User: The target is an acylphosphatase from Roseivivax, and the starting design is a 90-residue minibinder.

Target sequence: MAEIAAKVTVRGKVQGVGYRAYVQEKAAGAHVRGWVRNAEDGSVEALLAGEALDIEKVVQEMRGGPSGAQVEDVQSAPASTDEARGCKDLVVRQ

Starting binder: SNGVDTAKYMRLVIKVARKARGLSPRDAMREIKKLIKEVERAIKKQEKKNKKHKAKTKKEAKKQEEEMKIMHAFRDSLVDLYEKYKRLAQ

How does the binder sit?

Expert: Every structure and outcome here is a computer prediction, with no binding measurement behind it. The binder docks through helices 1 and 3. On helix 1, Met10 rests on the target's strand residues Ala6, Ala77 and Pro78, and Val13 on its Ile4. The binder's Ile14, Ala17, Arg18 and Arg21 lie along the target helix bearing Ala52, Leu53 and Glu56, with Arg18 forming a salt bridge to Glu56. On helix 3, Ile70 and Phe74 meet the target's Pro78, and Ala73 its Ser80.

User: What does Ile14Phe + His53Phe do to the binder?

Expert: It is predicted to stabilize the complex greatly, and this mutant becomes the incumbent. Phe14 keeps isoleucine's contacts with the target's Ala52 and Glu56 and also reaches Ile55. Binder position 53, in a loop, has no lasting target contact before or after. Fuller nonpolar packing by the ring at 14 is the likelier cause, though the substitutions are not separated.

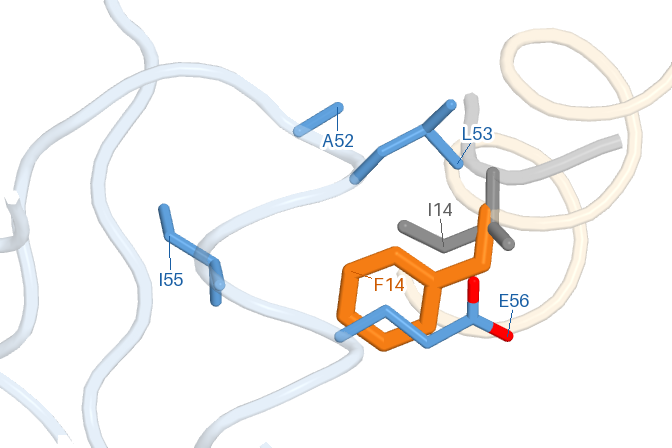
Ile14Phe beside target Ala52, Leu53, Ile55 and Glu56, with the old side chain gray, the new one orange and target residues blue. Dashes in these pictures mark polar contacts in a single prediction; the text goes by what most predictions agree on, which may be fewer bonds.

User: And Ile70Phe, on helix 3?

Expert: Predicted affinity decreases sharply. In the incumbent, Ile70 touches the target's Ala79, whereas the ring lies on its Ala77 and Pro78. The binder's Ala73 also loses target Ser80, and its Leu81 loses target Ala2. The extra bulk may pry helix 3 from its seat.

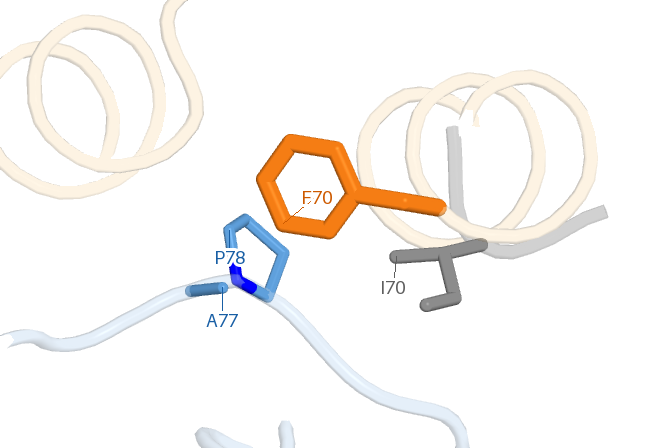
Ile70Phe near target Ala77 and Pro78, with the old binder laid onto the new pose.

User: What about Arg18Met + Phe74Gln?

Expert: The pair is computed to be very unfavorable, and no reliable binding arrangement emerges. Arg18 lies against the target's Leu53 and pairs with its Glu56, while Phe74 covers its Ile4 and Pro78. Methionine cannot form the salt bridge, and glutamine is polar, so either could be responsible.

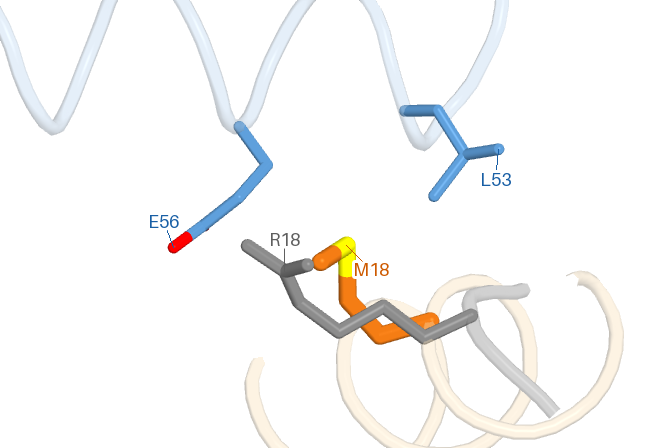
Arg18Met with target Leu53 and Glu56.

User: How does Met10Lys + Phe14Ile fare?

Expert: The predicted effect is strongly negative, with the binder's placement left uncertain. Met10 sits on the target's Ala6, Ser76, Ala77 and Pro78, a mostly nonpolar patch that offers lysine no countercharge. Ile14 allows docking in the starting design, so suspicion falls more on the lysine, although giving up Phe14 may contribute.

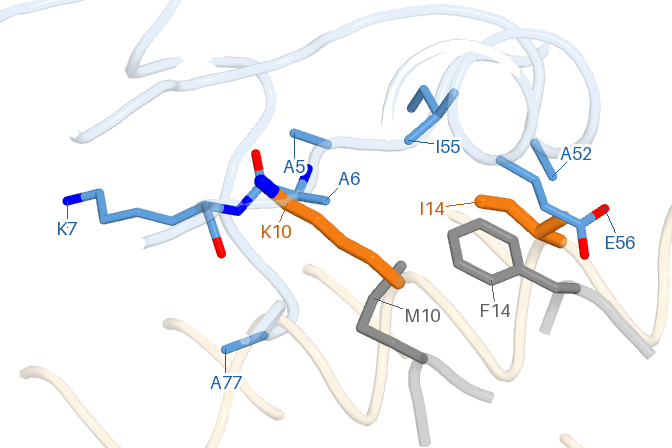
Met10Lys + Phe14Ile laid onto the incumbent's pose, near target Ala6, Ala52, Ile55, Glu56 and Ala77.

User: What happens with Phe14Tyr + Phe74Met?

Expert: This mutant is predicted to destabilize the complex. Tyr14 retains the target's Ile55 and Glu56 but loses Ala52, and Met74 only grazes its Ile4, leaving Pro78. The binder shifts, gaining salt bridges from Lys69 to target Asp82 and from Lys84 to target Glu51. These apparently fail to repay the lost packing, and the incumbent stays.

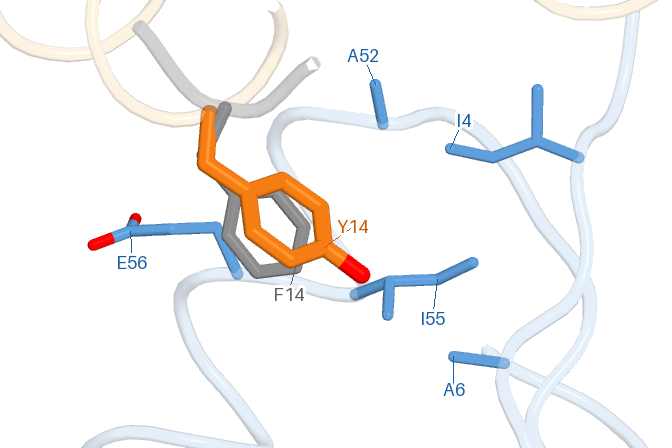
Phe14Tyr among target Ile4, Ala6, Ala52, Ile55 and Glu56.

User: Further along helix 3, what of Leu78Asn + Leu81Phe?

Expert: Predicted affinity decreases. Leu78 brushes the target's Ile4, a touch that asparagine does not maintain, while Phe81 meets target Ala2 just as leucine does. So small a contact change explains little. Asparagine is a poor helix former, which might matter.

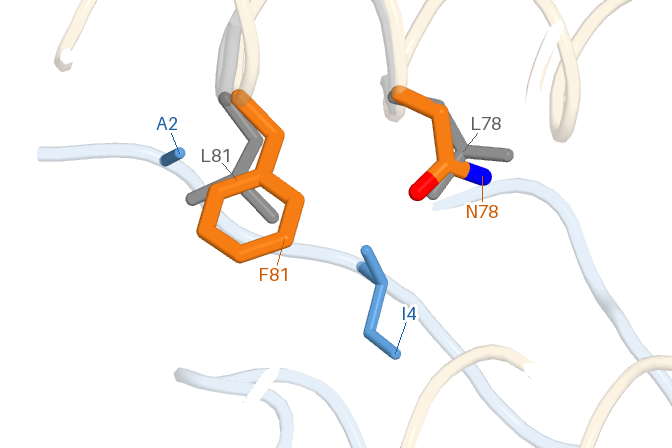
Leu78Asn + Leu81Phe beside target Ala2 and Ile4.

User: And Phe14Lys + Phe74Glu?

Expert: The predicted effect is negative and large, and the model cannot place the binder with confidence. Charges replace both the ring on the target's Ala52, Ile55 and Glu56 and the ring on its Ile4 and Pro78. Burying charges against nonpolar groups is costly, but this pair cannot show which matters more.

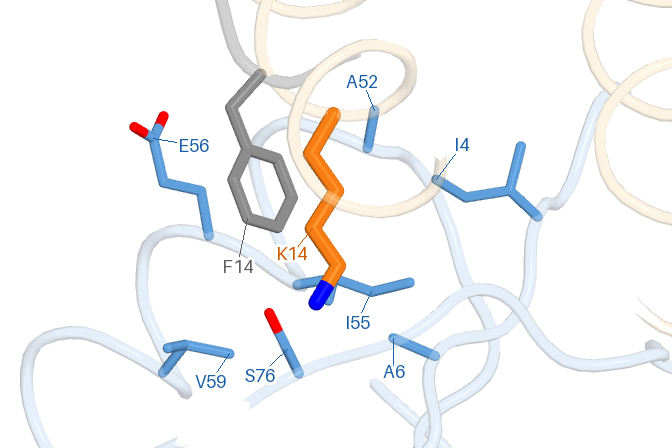
Phe14Lys laid onto the incumbent's pose, near target Ile4, Ala52, Ile55, Glu56 and Val59.

User: What comes of Met10Phe + Phe53His + Phe74Ile?

Expert: Together they are computed to be highly unfavorable. Phe10 keeps methionine's partners and adds the target's Ile4, but Ile74 scarcely reaches Ile4 and loses Pro78. Binder position 53 still makes no lasting contact. The binder moves, gaining some polar contacts while Thr6 leaves target Ala77 and Pro78 and Phe14 leaves target Ala52. Thinner packing at 74 is a plausible cause, though it is not isolated.

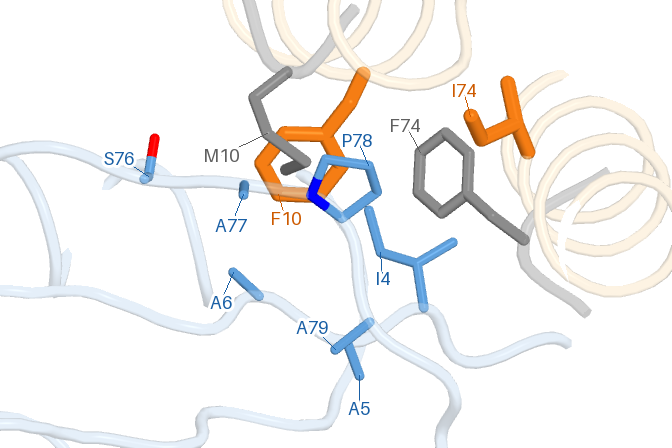
Met10Phe + Phe74Ile with target Ile4, Ala6, Ser76, Ala77 and Pro78.

User: How about Phe14Asn + Arg18Phe + Phe74Val?

Expert: These are predicted to destabilize the complex severely, leaving no trustworthy docking. Asparagine is small and polar where Phe14 covers the target's Ile55, Phe18 cannot pair with its Glu56, and valine has less reach toward its Ile4 and Pro78. Any of these could contribute.

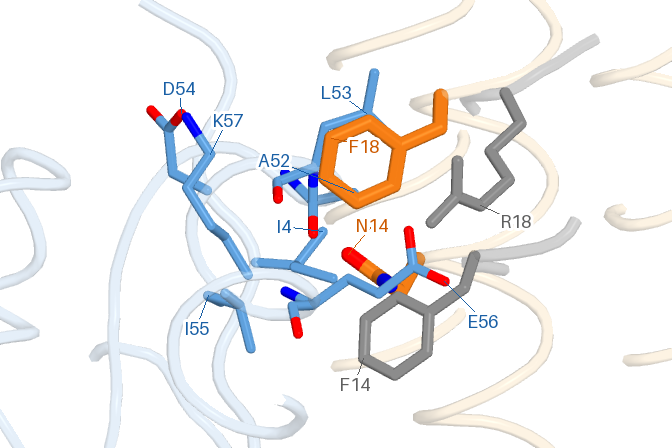
Phe14Asn + Arg18Phe laid onto the incumbent's pose, near target Ala52, Leu53, Ile55 and Glu56.

User: And Phe14Trp + Ala17Phe + Arg18His?

Expert: Predicted affinity decreases steeply, and the binding geometry is unresolved. All three original residues face the target helix spanning Ala52 to Glu56, with Ala17 against its Leu53. Larger rings at 14 and 17 may crowd that surface, and a mostly neutral histidine is a poor substitute in Arg18's salt bridge.

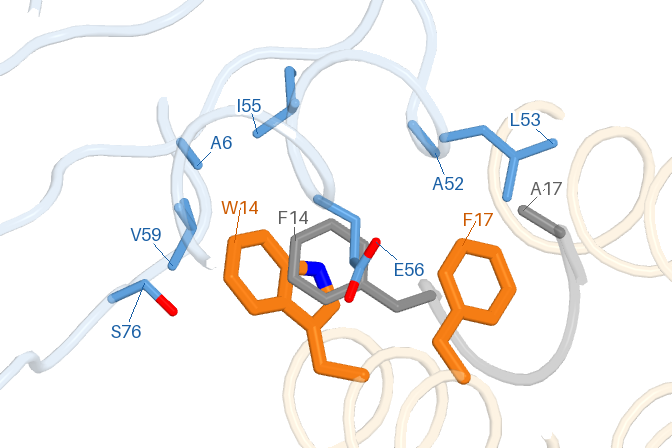
Phe14Trp + Ala17Phe near target Ala52, Leu53, Ile55, Glu56 and Val59.

User: What does Phe74Pro + Leu78Ser give?

Expert: It is computed to be very unfavorable, with no dependable docked structure. The ring on the target's Ile4 and Pro78 is removed, as is the leucine skimming Ile4. Proline also lacks the backbone hydrogen-bond donor a helix needs, so helix 3 itself may suffer.

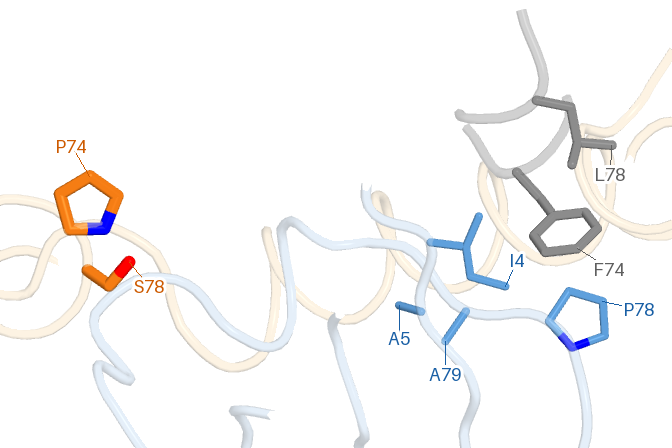
Phe74Pro + Leu78Ser laid onto the incumbent's pose, beside target Ile4, Ala5, Pro78 and Ala79.

User: What about Phe14Lys alone?

Expert: The predicted effect is strongly negative, and this substitution suffices to leave the binder without a credible placement. Although the target's Glu56 is nearby, the site seems to need nonpolar cover for its Ala52 and Ile55 more than it needs a positive charge.

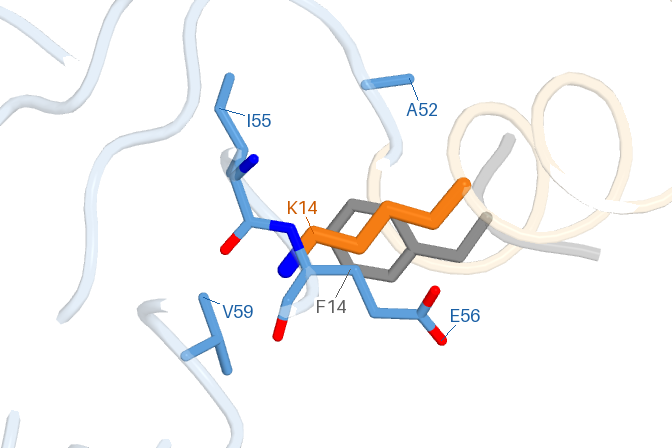
Phe14Lys laid onto the incumbent's pose, with target Ala52, Ile55, Glu56 and Val59.

User: How does Met10Phe + Ala17Leu + Lys84Met do?

Expert: Predicted affinity increases, and all three substitutions pass into the new incumbent. Phe10 covers the same target residues as methionine, Leu17 adds target Ala52 to Leu53, and Met84 gives up lysine's contact with target Ala2. The binder shifts: Phe14 trades target Ile55 for Ile4, Arg18 leaves target Leu53, and Arg21 and Lys69 form salt bridges with target Glu56 and Asp82, respectively. Better nonpolar filling may help, but no single substitution can take the credit. Phe10 is evidently tolerated here, with Phe74 retained.

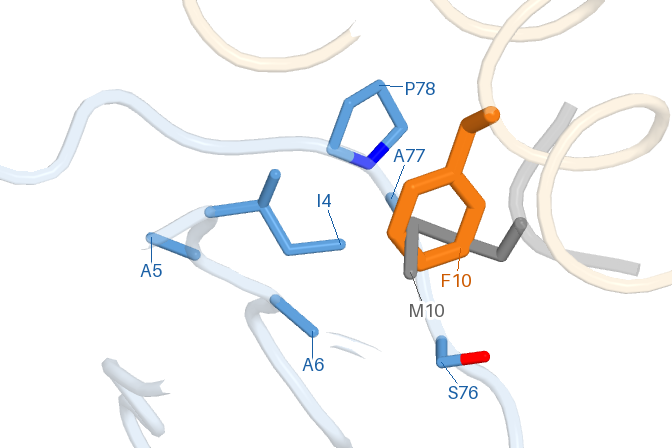
Met10Phe against target Ile4, Ala6, Ser76, Ala77 and Pro78.

User: What is the effect of Phe10Lys + Asp80Tyr?

Expert: The pair is predicted to destabilize the complex greatly, and no convincing arrangement is found. Lysine again faces the nonpolar patch around the target's Ala6 and Pro78. Meanwhile, the binder's Asp80 touches target Met1 and hydrogen-bonds to the backbone of Ala2, a bond the much longer tyrosine is unlikely to reproduce.

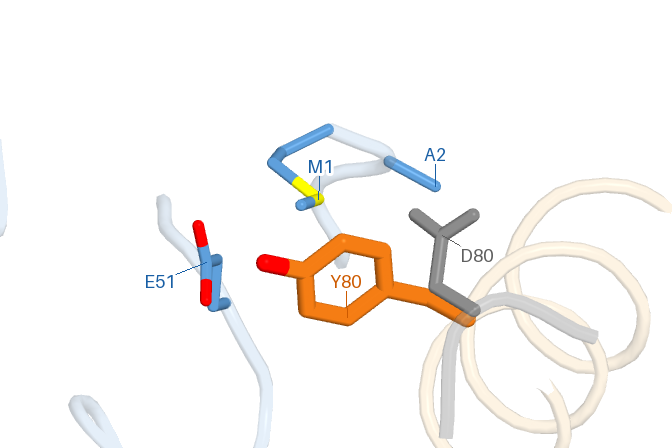
Asp80Tyr laid onto the incumbent's pose, near target Met1, Ala2 and Glu51.

User: And Thr6Tyr, near the start of helix 1?

Expert: It is computed to be highly unfavorable. Tyrosine contacts the target's Pro78, as threonine does, but the binder's Phe14 swaps target Ala52 for Ile55. Its Arg18 now meets target Gln60 and comes close to target Arg63. That approach of like charges may be part of the cost.

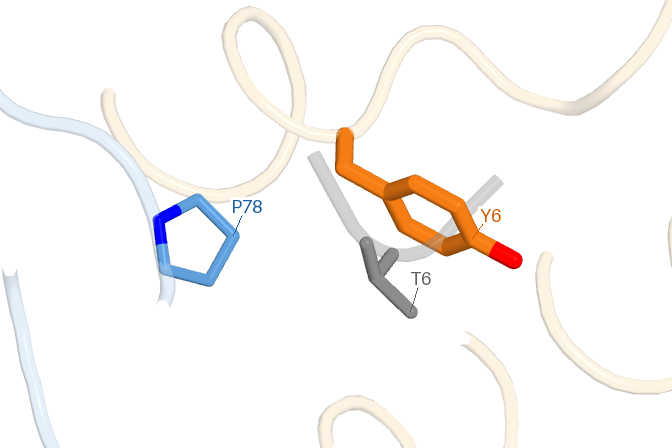
Thr6Tyr beside target Pro78.

User: What about Phe10Ile + Arg18Leu + Arg21Gln?

Expert: Predicted affinity decreases sharply, and the docking becomes uncertain. Both arginines form salt bridges with the target's Glu56 in the incumbent, and neither replacement can. The shorter, branched isoleucine may also cover the target's strands less well than Phe10, so the loss cannot be assigned to charge alone.

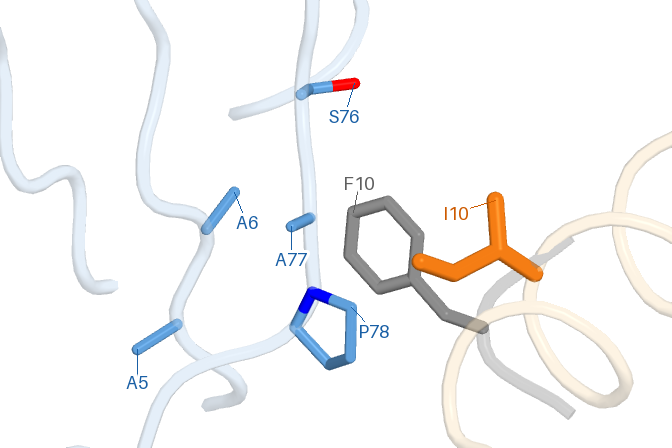
Phe10Ile laid onto the incumbent's pose, with target Ala6, Ser76, Ala77 and Pro78.

User: What does Ser77His do on helix 3?

Expert: The predicted effect is positive, making this mutant the incumbent. Serine only skims the target's Ala2, Ile4 and Ala52. Histidine lies against its Met1, Ile4 and Glu51 and hydrogen-bonds to the backbones of Ala2 and Ala52, so a polar ring appears to fill a gap while satisfying backbone groups. The binder's Ile70 gains target Pro78 and its Leu81 gains target Met1. Leu17 loses target Ala52, and Arg21 exchanges its salt bridge for contact with target Leu53.

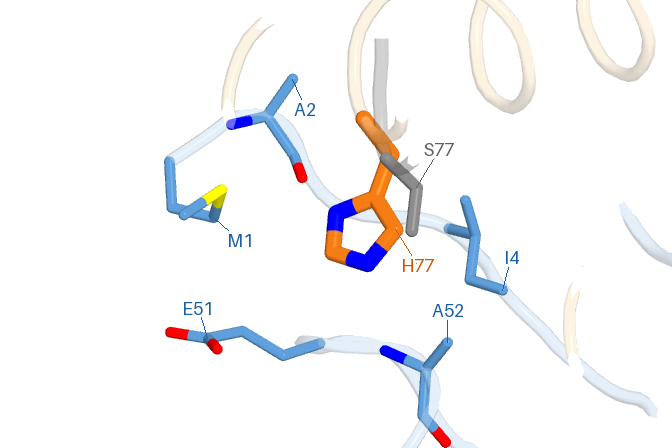
Ser77His among target Met1, Ala2, Ile4, Glu51 and Ala52.

User: And Thr6Pro + Met84Lys?

Expert: Predicted affinity is essentially unchanged, so the incumbent stands. Pro6 keeps threonine's contact with the target's Pro78, and proline is often tolerated near a helix's start. Lys84 just brushes target Met1, where methionine has no lasting contact, suggesting that this position contributes little.

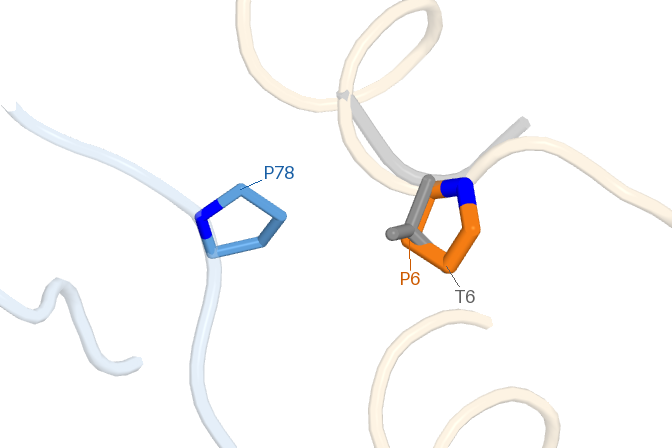
Thr6Pro beside target Pro78.

User: Which design is best overall, and what does this target want?

Expert: The best carries Met10Phe + Ile14Phe + Ala17Leu + His53Phe + Ser77His + Lys84Met. Its interface is confidently modelled, and it is predicted to stabilize the complex far more than the starting design does.

Final binder: SNGVDTAKYFRLVFKVLRKARGLSPRDAMREIKKLIKEVERAIKKQEKKNKKFKAKTKKEAKKQEEEMKIMHAFRDHLVDLYEMYKRLAQ

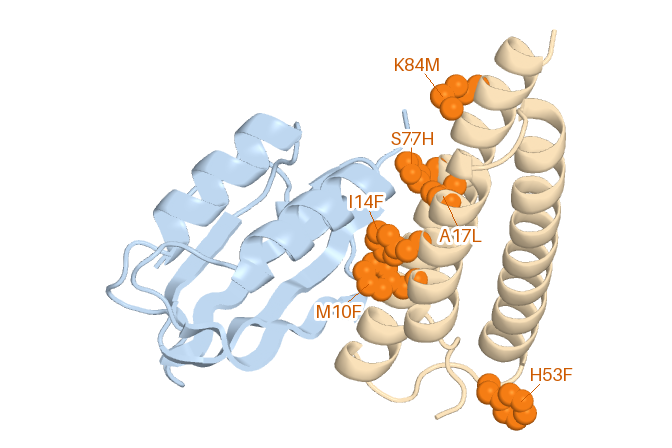
The whole final complex, with the target pale blue, the binder pale orange and side chains that differ from the start as orange spheres.

On helix 1, the predictions favor phenylalanine at 14 against the target's Ile4, Ala52 and Glu56, and phenylalanine or methionine at 10 over its Ala6 and Ser76 to Pro78. Leu17 suits target Leu53, and Arg18 supplies a salt bridge to target Glu56.

On helix 3, they favor Ile70 along the target's Pro78 to Ser80, Phe74 on its Ile4, and a hydrogen-bonding histidine at 77 between its N-terminus and Ala52. The binder's Asp80 also bonds to the backbone of target Ala2, and Lys69 pairs with target Asp82.

The clearest things to avoid, each unfavorable alone in the predictions, are lysine at 14, tyrosine at 6 and phenylalanine at 70. Mutants that put lysine at 10 or replace Arg18 or Phe74 also fare poorly, though always with other substitutions present. Overall, the predictions favor snug nonpolar packing at the center, compact side chains at 6 and 70, and polar groups where the target offers them a partner.